# A minibinder on a NUDIX hydrolase, mutant by mutant

The surface this minibinder covers is made of helices and a neighboring strand on its target, a NUDIX family hydrolase from Lacticaseibacillus. The binder has 63 residues and meets that surface mainly through its first two helices.

The target sequence: MVEEKPIAQQRLFTGHLVAVDELTVKLDNQQTAKREIVRAHPAAGVLALKDQRALFVSQFRSTVGQMTLEIPAGKIAPGEMPLAAAQRELNEETGMQARDWQPLASYFQSLGFSDATMALFLARHVTTAEHHLDQDADEFVQHRWLTLSEAQQAVDDGQICDSKTLLALLYWQLQEGNYGRG

The starting binder: MSRTEQQAMFLALAFALSAWQKAKKQGKKINLIELAARIVEVVEESDDPNEAANKVVEERMKS

Co-folded model of the target and the binder:
């Protein structure tokens, strides 16, 4: 019986991308505690596979002060289904579309302080989309197709360093082994 | 993928990341993704996932 019962909530910060709340909870021993929660939008991402390669985007991440390689991903808009967000982000960031989609994983990104979720999808039969918005041109020119071996090298070099991309690569590695077995 | 399969993958990444970082400090090269994949395979068949994962790491680190 270690459930924490919320009894008060106060907004500490409201930013452009995230908000921070302070939650006051009652513990089983009747004492109270404070919990800081980062409120962030849910996100969707996609492992897009074509011709033994996967699609990555290169971007600068100010949070770590370096360029990274990541699978395409972005925020799910209010009222938008996770699959629709993954399809839109694939198009916006790379100019691509895909015919076959399946869910890969759904998880909390950092439960210790954030309620943000990540919904990952696998996409196959990837082709250039007929419509790519002009405002996404910089995202389009920053994409790269990598083989699994090249992606594994990018992990070793530190270019690939985020959880959604590592999970996608693990899934991809396992699929190569499963198909080889049978 | 199922919730059980997802849990095995996160477990495997945790063990593989720890081993990979330790290997780098020792000047050894290991392939993070291949190690994690091997751990998933062993963990999915084991009644004691943590012990199975540790054994895979120990064998790989001896190489």
């Amino acid at each position: 019986m270690v459930e924490e019962k919320p009894i008060a909530q106060q907004r500490l910060f409201t930013g452009h991308l995230v908000a921070v709340d302070e939650l006051t909870v009652k513990l089983d021993n009747q004492q109270t505690a404070k919990r800081e929660i980062v409120r962030a939008h849910p996100a969707a991402g996609v492992l897009a596979l074509k011709d033994q390669r996967a699609l990555f985007v290169s971007q600068f991440r100010s949070t770590v002060g370096q360029m990274t390689l990541e699978i395409p991903a972005g925020k799910i808009a209010p009222g938008e289904m996770p699959l629709a967000a993954a399809q839109r982000e694939l198009n916006e960031e790379t100019g691509m579309q895909a015919r076959d989609w399946q869910p890969l994983a759904s998880y909390f990104q950092s439960l210790g302080f954030s309620d943000a979720t990540m919904a990952l999808f696998l996409a196959r039969h990837v082709t250039t989309a007929e419509h790519h918005l002009d405002q996404d041109a910089d995202e389009f020119v920053q994409h790269r197709w990598l083989t699994l071996s090249e992606a594994q090298q990018a992990v070793d070099d530190g270019q690939i360093c985020d959880s959604k991309t590592l999970l996608a690569l693990l899934y991809w590695q396992l699929q190569e082994g499963n198909y080889g077995r049978g | 993928m199922s919730r059980t399969e997802q849990q095995a993958m996160f477990l495997a990444l945790a063990f593989a990341l720890s081993a990979w970082q330790k290997a780098k400090k020792q000047g050894k090269k290991i392939n993070l993704i291949e190690l994690a994949a091997r751990i998933v395979e062993v963990v999915e068949e084991s009644d004691d996932p943590n012990e199975a994962a540790n054994k895979v790491v120990e064998e790989r680190m001896k190489s």

Every structure and binding effect here is computed rather than measured. A script picks the replacements, and each mutant is compared with the reference, the best design so far.

## Q6L+E34K

After Q6L+E34K, does the modelled binder hold the target more or less avidly? More avidly, the prediction says, and this mutant becomes the reference.

In the binder's first helix, Q6 hydrogen-bonds to the backbone of target S106. Leucine gives up that bond and settles against target A105 and L167, nonpolar neighbors that suit it. Position 34, in the second helix, only grazes target Q152 and Q173 with either charge. Elsewhere, binder K24 gains a hydrogen bond to the backbone of target D156. The new hydrophobic packing is a plausible cause, but the paired replacements cannot be credited separately.

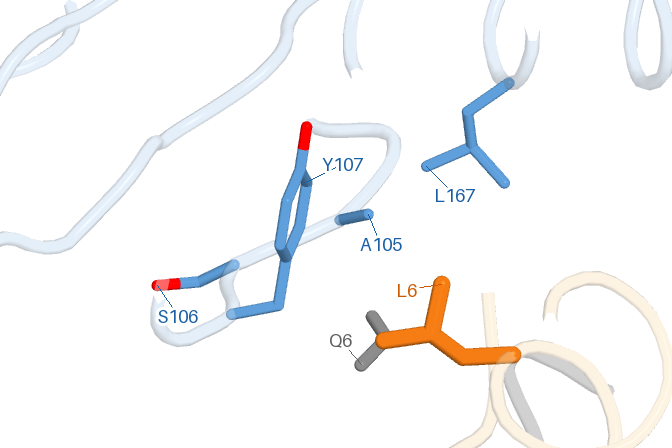
Q6L, with the old side chain in gray, the new one in orange, and target A105, S106, Y107 and L167 in blue. Each close-up shows one of several predicted models, with close polar atoms joined by dashes; some don't hold up in repeat predictions, and the text doesn't count them.

## R3E

Would dropping R3E from the panel mean missing a better predicted binder? Yes, it is expected to bind better, so it joins the reference.

Neither arginine nor glutamate makes lasting contact with the target here, so contacts do not explain the gain. One possibility is that a negative charge is more comfortable near the start of the binder's first helix, at the positive end of the helix dipole.

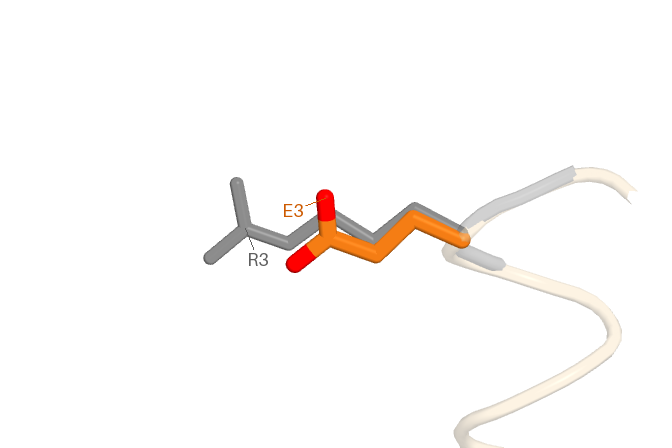
R3E, with no target residue near enough to be drawn.

## F10Q+W20H+E44L

Is the F10Q+W20H+E44L mutant predicted to bind worse? No, better, and all three replacements are carried forward.

In the first helix, binder F10 rests against target Y107 and L167, whereas glutamine just brushes Y107. Histidine at binder position 20 preserves tryptophan's packing and hydrogen bond with target D156. Position 44, in the second helix, has no lasting contact either way, and binder K24 loses its bond to D156. Nothing in these contacts accounts for the improvement, though it shows that this mutant can manage without the two bulky aromatics.

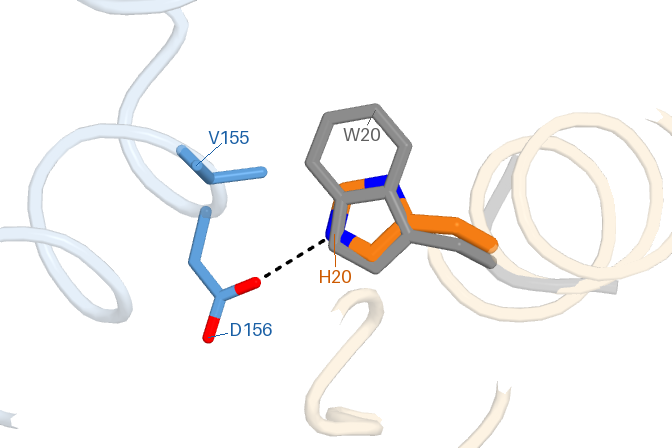
W20H beside target V155 and D156.

## L13Q

Does L13Q make modelled binding more or less avid? Less avid, it seems, so the reference keeps its leucine.

Binder L13 reaches from the first helix to target L166, L167 and L170. Glutamine touches the same leucines and even adds a hydrogen bond to the backbone of L166. That bond probably fails to repay the cost of taking a polar amide out of water and surrounding it with hydrocarbon.

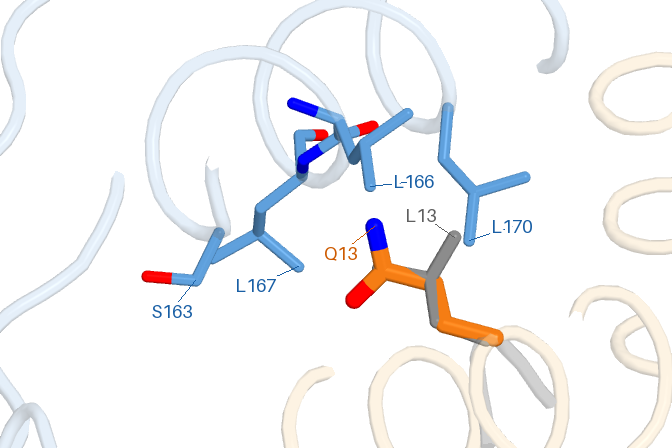
L13Q among target S163, L166, L167 and L170.

## M9W

If we leave M9W out, do we miss a better predicted binder? No, it can go: computed binding declines sharply.

Binder M9, in the first helix, lies among target L167, L170, Y171 and L174. Tryptophan reaches those residues too, but nearby binder L6 loses its hold on target A105 and L167. The likely trouble is shape. Methionine can bend to fit, while a large, rigid ring may disturb the packing around it.

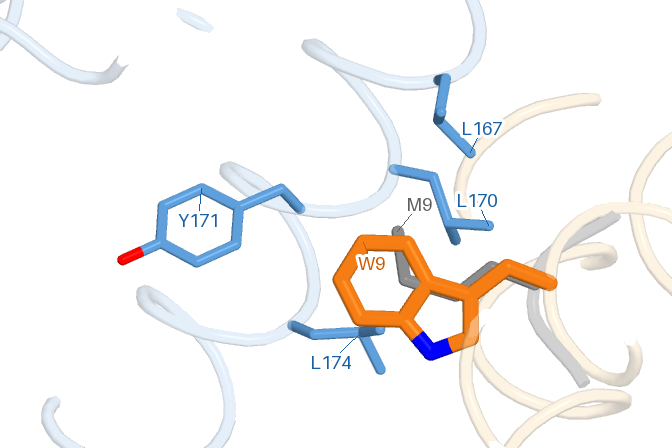
M9W with target L167, L170, Y171 and L174.

## L6Q+K34E

Is L6Q+K34E expected to bind the target worse? Yes, the prediction is worse, and the reference stands.

This mutant restores two starting residues. Binder Q6 still touches target A105 and recovers its hydrogen bond to the S106 backbone, but lets go of L167. Binder K34, which leans on target Q152 in the current reference, becomes a glutamate that only skims Q152 and Q173. Binder I33 also loses target V155. The L6 and K34 pair thus remains preferable in this newer background.

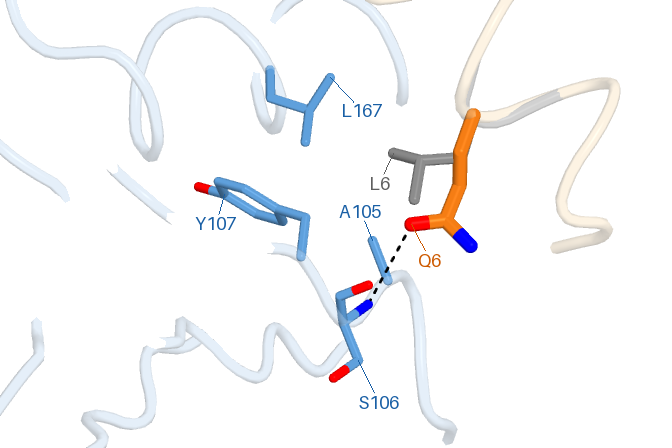
L6Q next to target A105, S106, Y107 and L167.

## M9S+Q10F+A37V

With M9S+Q10F+A37V, is the predicted grip tighter or looser? Much looser, and none of the three is kept.

In the first helix, serine at position 9 hardly reaches target L167 and L170 and loses Y171 and L174, while phenylalanine at 10 regains Y107. In the second, valine at 37 adds target L170 to alanine's contacts with Q173 and L174. Binder L6, N31 and I33 lose their packing against target A105, Q152 and V155, respectively. Emptying the space methionine fills is a reasonable suspect, though crowding by valine could also contribute.

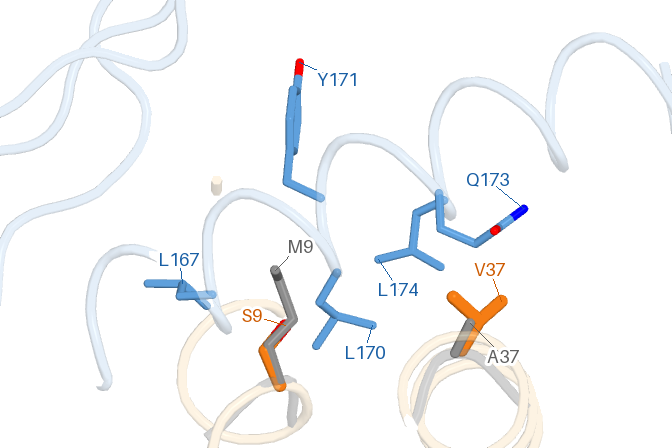
A37V and M9S with target L167, L170, Y171, Q173 and L174.

## L6Q+K29N

Would discarding L6Q+K29N cost us a better predicted binder? No, modelled binding declines, so the mutant is set aside.

Glutamine at binder position 6 again trades contact with target L167 for a bond to the S106 backbone. In a binder loop, K29's faint contact with target Q153 gives way to N29's faint contact with D156, and binder H20 loses its hydrogen bond to D156. L6Q has now fared worse with different partners, which suggests that the packing is worth more than the polar bond.

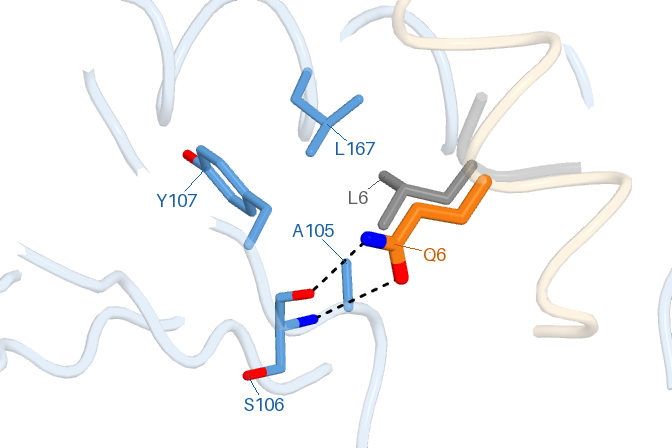
L6Q and the surrounding target residues A105, S106, Y107 and L167.

## L6Q+K34E+E41D

Does L6Q+K34E+E41D bind worse in the prediction? Yes, it does, and the reference is unchanged.

Binder positions 6 and 34 shift their contacts just as in L6Q+K34E, and I33 again loses target V155. In the second helix, E41 scarcely meets target R181, while aspartate forms a salt bridge with it. The bridge does not rescue the mutant, perhaps because R181 lies in a loop near the chain's end, where motion and water can weaken charge pairs.

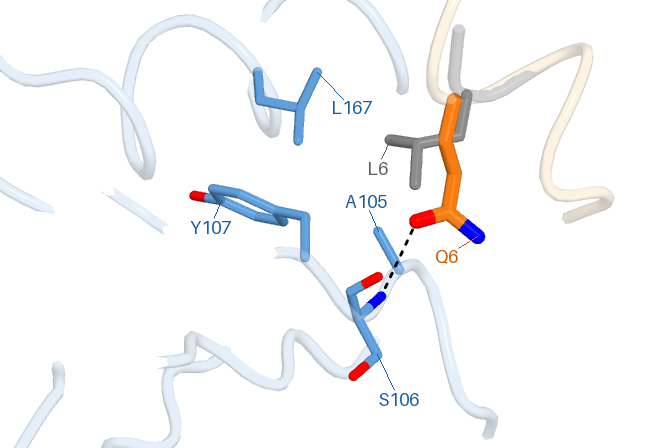
L6Q shown with target A105, S106, Y107 and L167.

## R60V

After R60V, is computed binding more or less avid? Apparently neither; it looks unchanged, and R60 stays.

This position is in the binder's third helix, and neither side chain engages the target steadily. That fits with a big change in chemistry having so little effect.

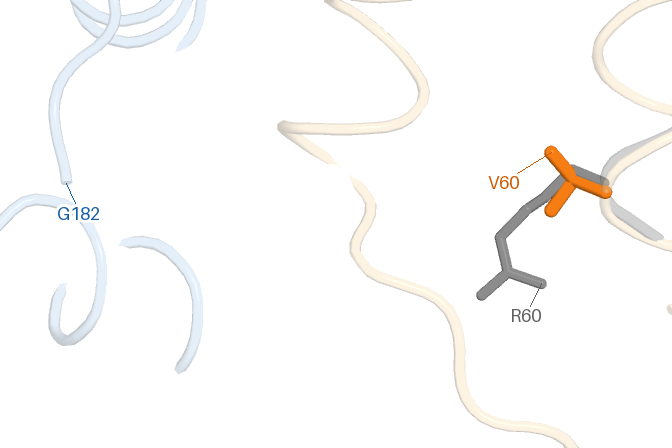
R60V with target G182.

## H20N+N31S+L32V

Would passing over H20N+N31S+L32V mean missing a gain in predicted binding? No, it comes out about the same and is not adopted.

Binder H20, in the first helix, and N31, in the loop, hydrogen-bond to target D156 and Q152, respectively. Their smaller replacements make only glancing contact. Valine at 32, in the second helix, keeps leucine's contact with target V155 and bonds to D156 through its own backbone. Binder K24 regains its bond to the D156 backbone, while binder V40 loses target L170. The gains and losses may roughly cancel.

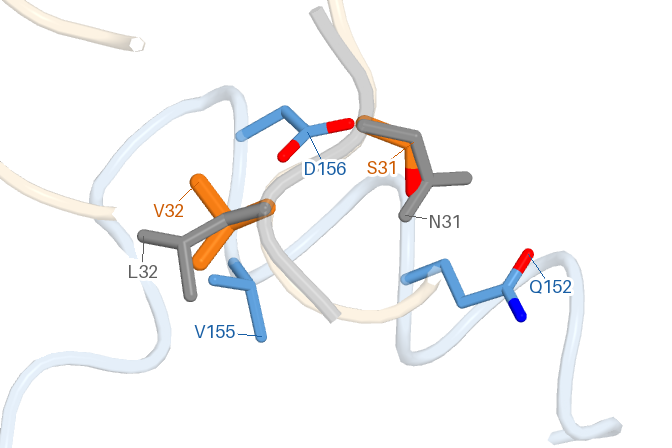
L32V and N31S beside target Q152, V155 and D156.

## Q21R+K34E

Should we expect Q21R+K34E to bind worse? No, it is predicted to bind about equally, and the reference stays.

Position 21, in the first helix, has no lasting target contact before or after. Glutamate at 34 loosens the contact with target Q152, and binder K24 picks up its bond to the target D156 backbone. With K34E tolerated here, position 6 looks the likelier source of the earlier L6Q+K34E decline.

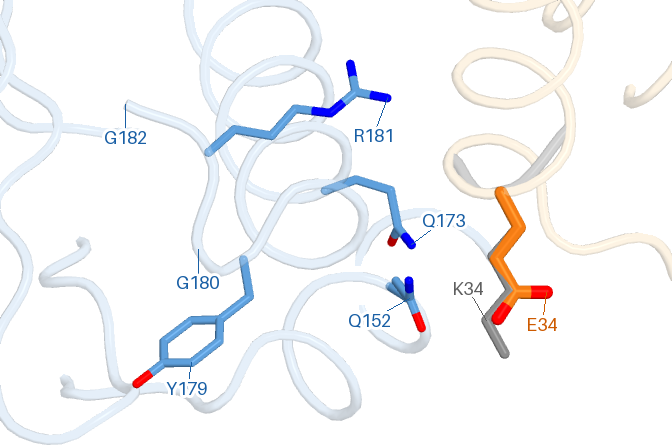
K34E with target Q152, Q173 and the stretch from Y179 to G182.

## A36E+E41D

Does A36E+E41D strengthen or weaken predicted binding? It weakens it greatly, and neither replacement is retained.

In the reference's second helix, little A36 sits against target L170, and E41 grazes R181. The mutant cannot be placed reliably on the target, so its contacts are unknown. Forcing a longer, charged side chain against a leucine is the probable problem, especially as an earlier mutant with E41D keeps a defined interface. A36E is not tested alone, however.

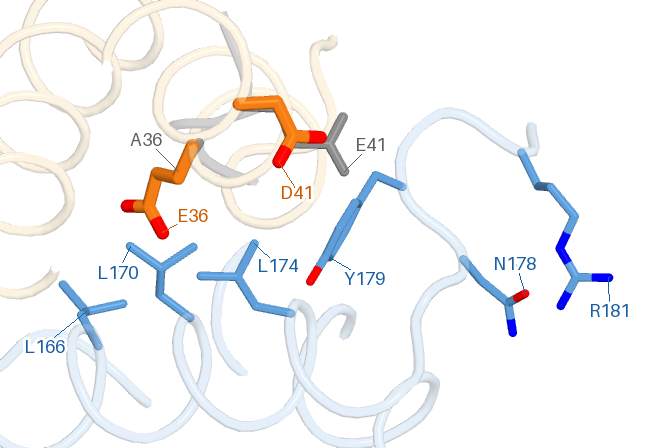
E41D and A36E with target residues including L166, L170, L174 and R181.

## E41S

If E41S leaves the panel, does a better predicted binder go with it? No, computed binding is about the same, so E41 remains.

Serine removes the second helix's marginal contact between position 41 and target R181. The negative charge here seems to contribute little.

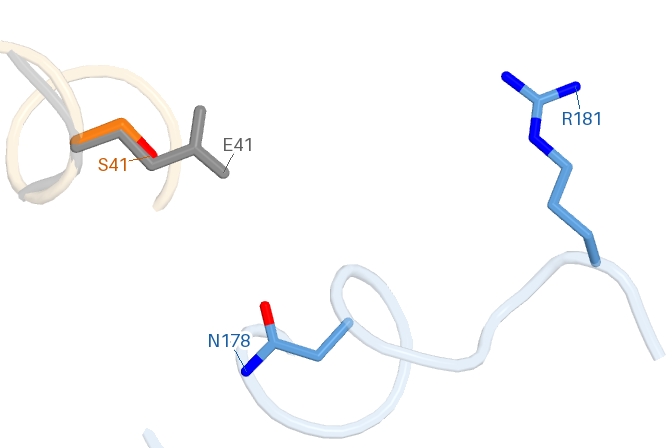
E41S near target N178 and R181.

## F15Y+L17R+K34D

Is F15Y+L17R+K34D going to lower predicted binding? No, it is about level with the reference, which stays in place.

In the first helix, position 15 makes no steady target contact as either aromatic. Arginine at 17 preserves leucine's contact with target L166, plausibly through its hydrocarbon stem, and adds a hydrogen bond to the C161 backbone. Aspartate at binder position 34 loses target Q152 and only brushes Q173. These effects may be individually small or may offset one another.

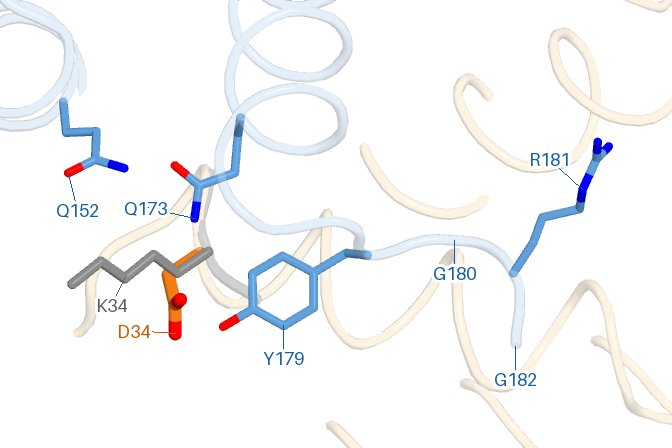
K34D with target Q152, Q173 and residues Y179 to G182.

## R3E+Q6L+F10Q+W20H+E34K+E44L

The best design overall carries these six replacements. It is predicted to bind far better than the start, and its interface is modelled with confidence.

Its sequence: MSETELQAMQLALAFALSAHQKAKKQGKKINLIKLAARIVEVVLESDDPNEAANKVVEERMKS

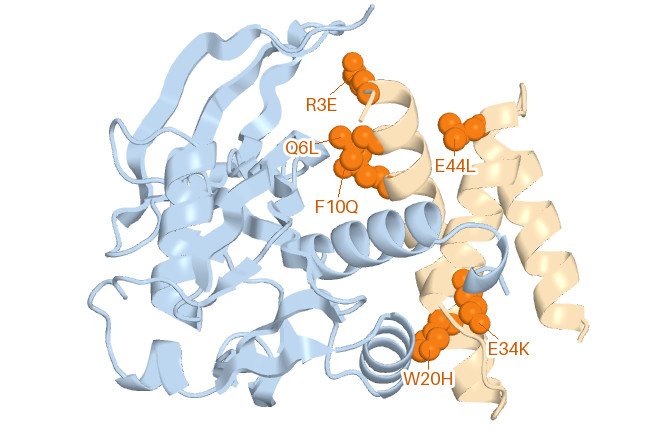
The final complex, with the target in pale blue, the binder in pale orange, and side chains that differ from the start as orange spheres.

## What this target wants from a binder

The predictions favor well-fitted nonpolar side chains over target L166, L167, L170 and L174. In the binder's first helix, that means leucine at 6, flexible methionine at 9 and leucine at 13. The second helix completes the cover with small A36 and A37 alongside V40, while L32 and I33 reach target V155. Binder M1 adds a backbone hydrogen bond to target L104. M1, I33 and V40 are never varied, so their roles rest on contacts alone.

The polar rim looks more forgiving. Binder H20 and N31 hydrogen-bond to target D156 and Q152, yet mutants that alter these positions, or 17, 34 and 41, can be predicted to bind about equally. Away from the contacts, glutamate is favored over arginine at 3.

The predictions argue against tryptophan at 9 and glutamine at 13 and, less directly, against glutamine at 6, serine at 9 and glutamate at 36. On this surface, they favor keeping a snug hydrophobic fit over trading it for another hydrogen bond.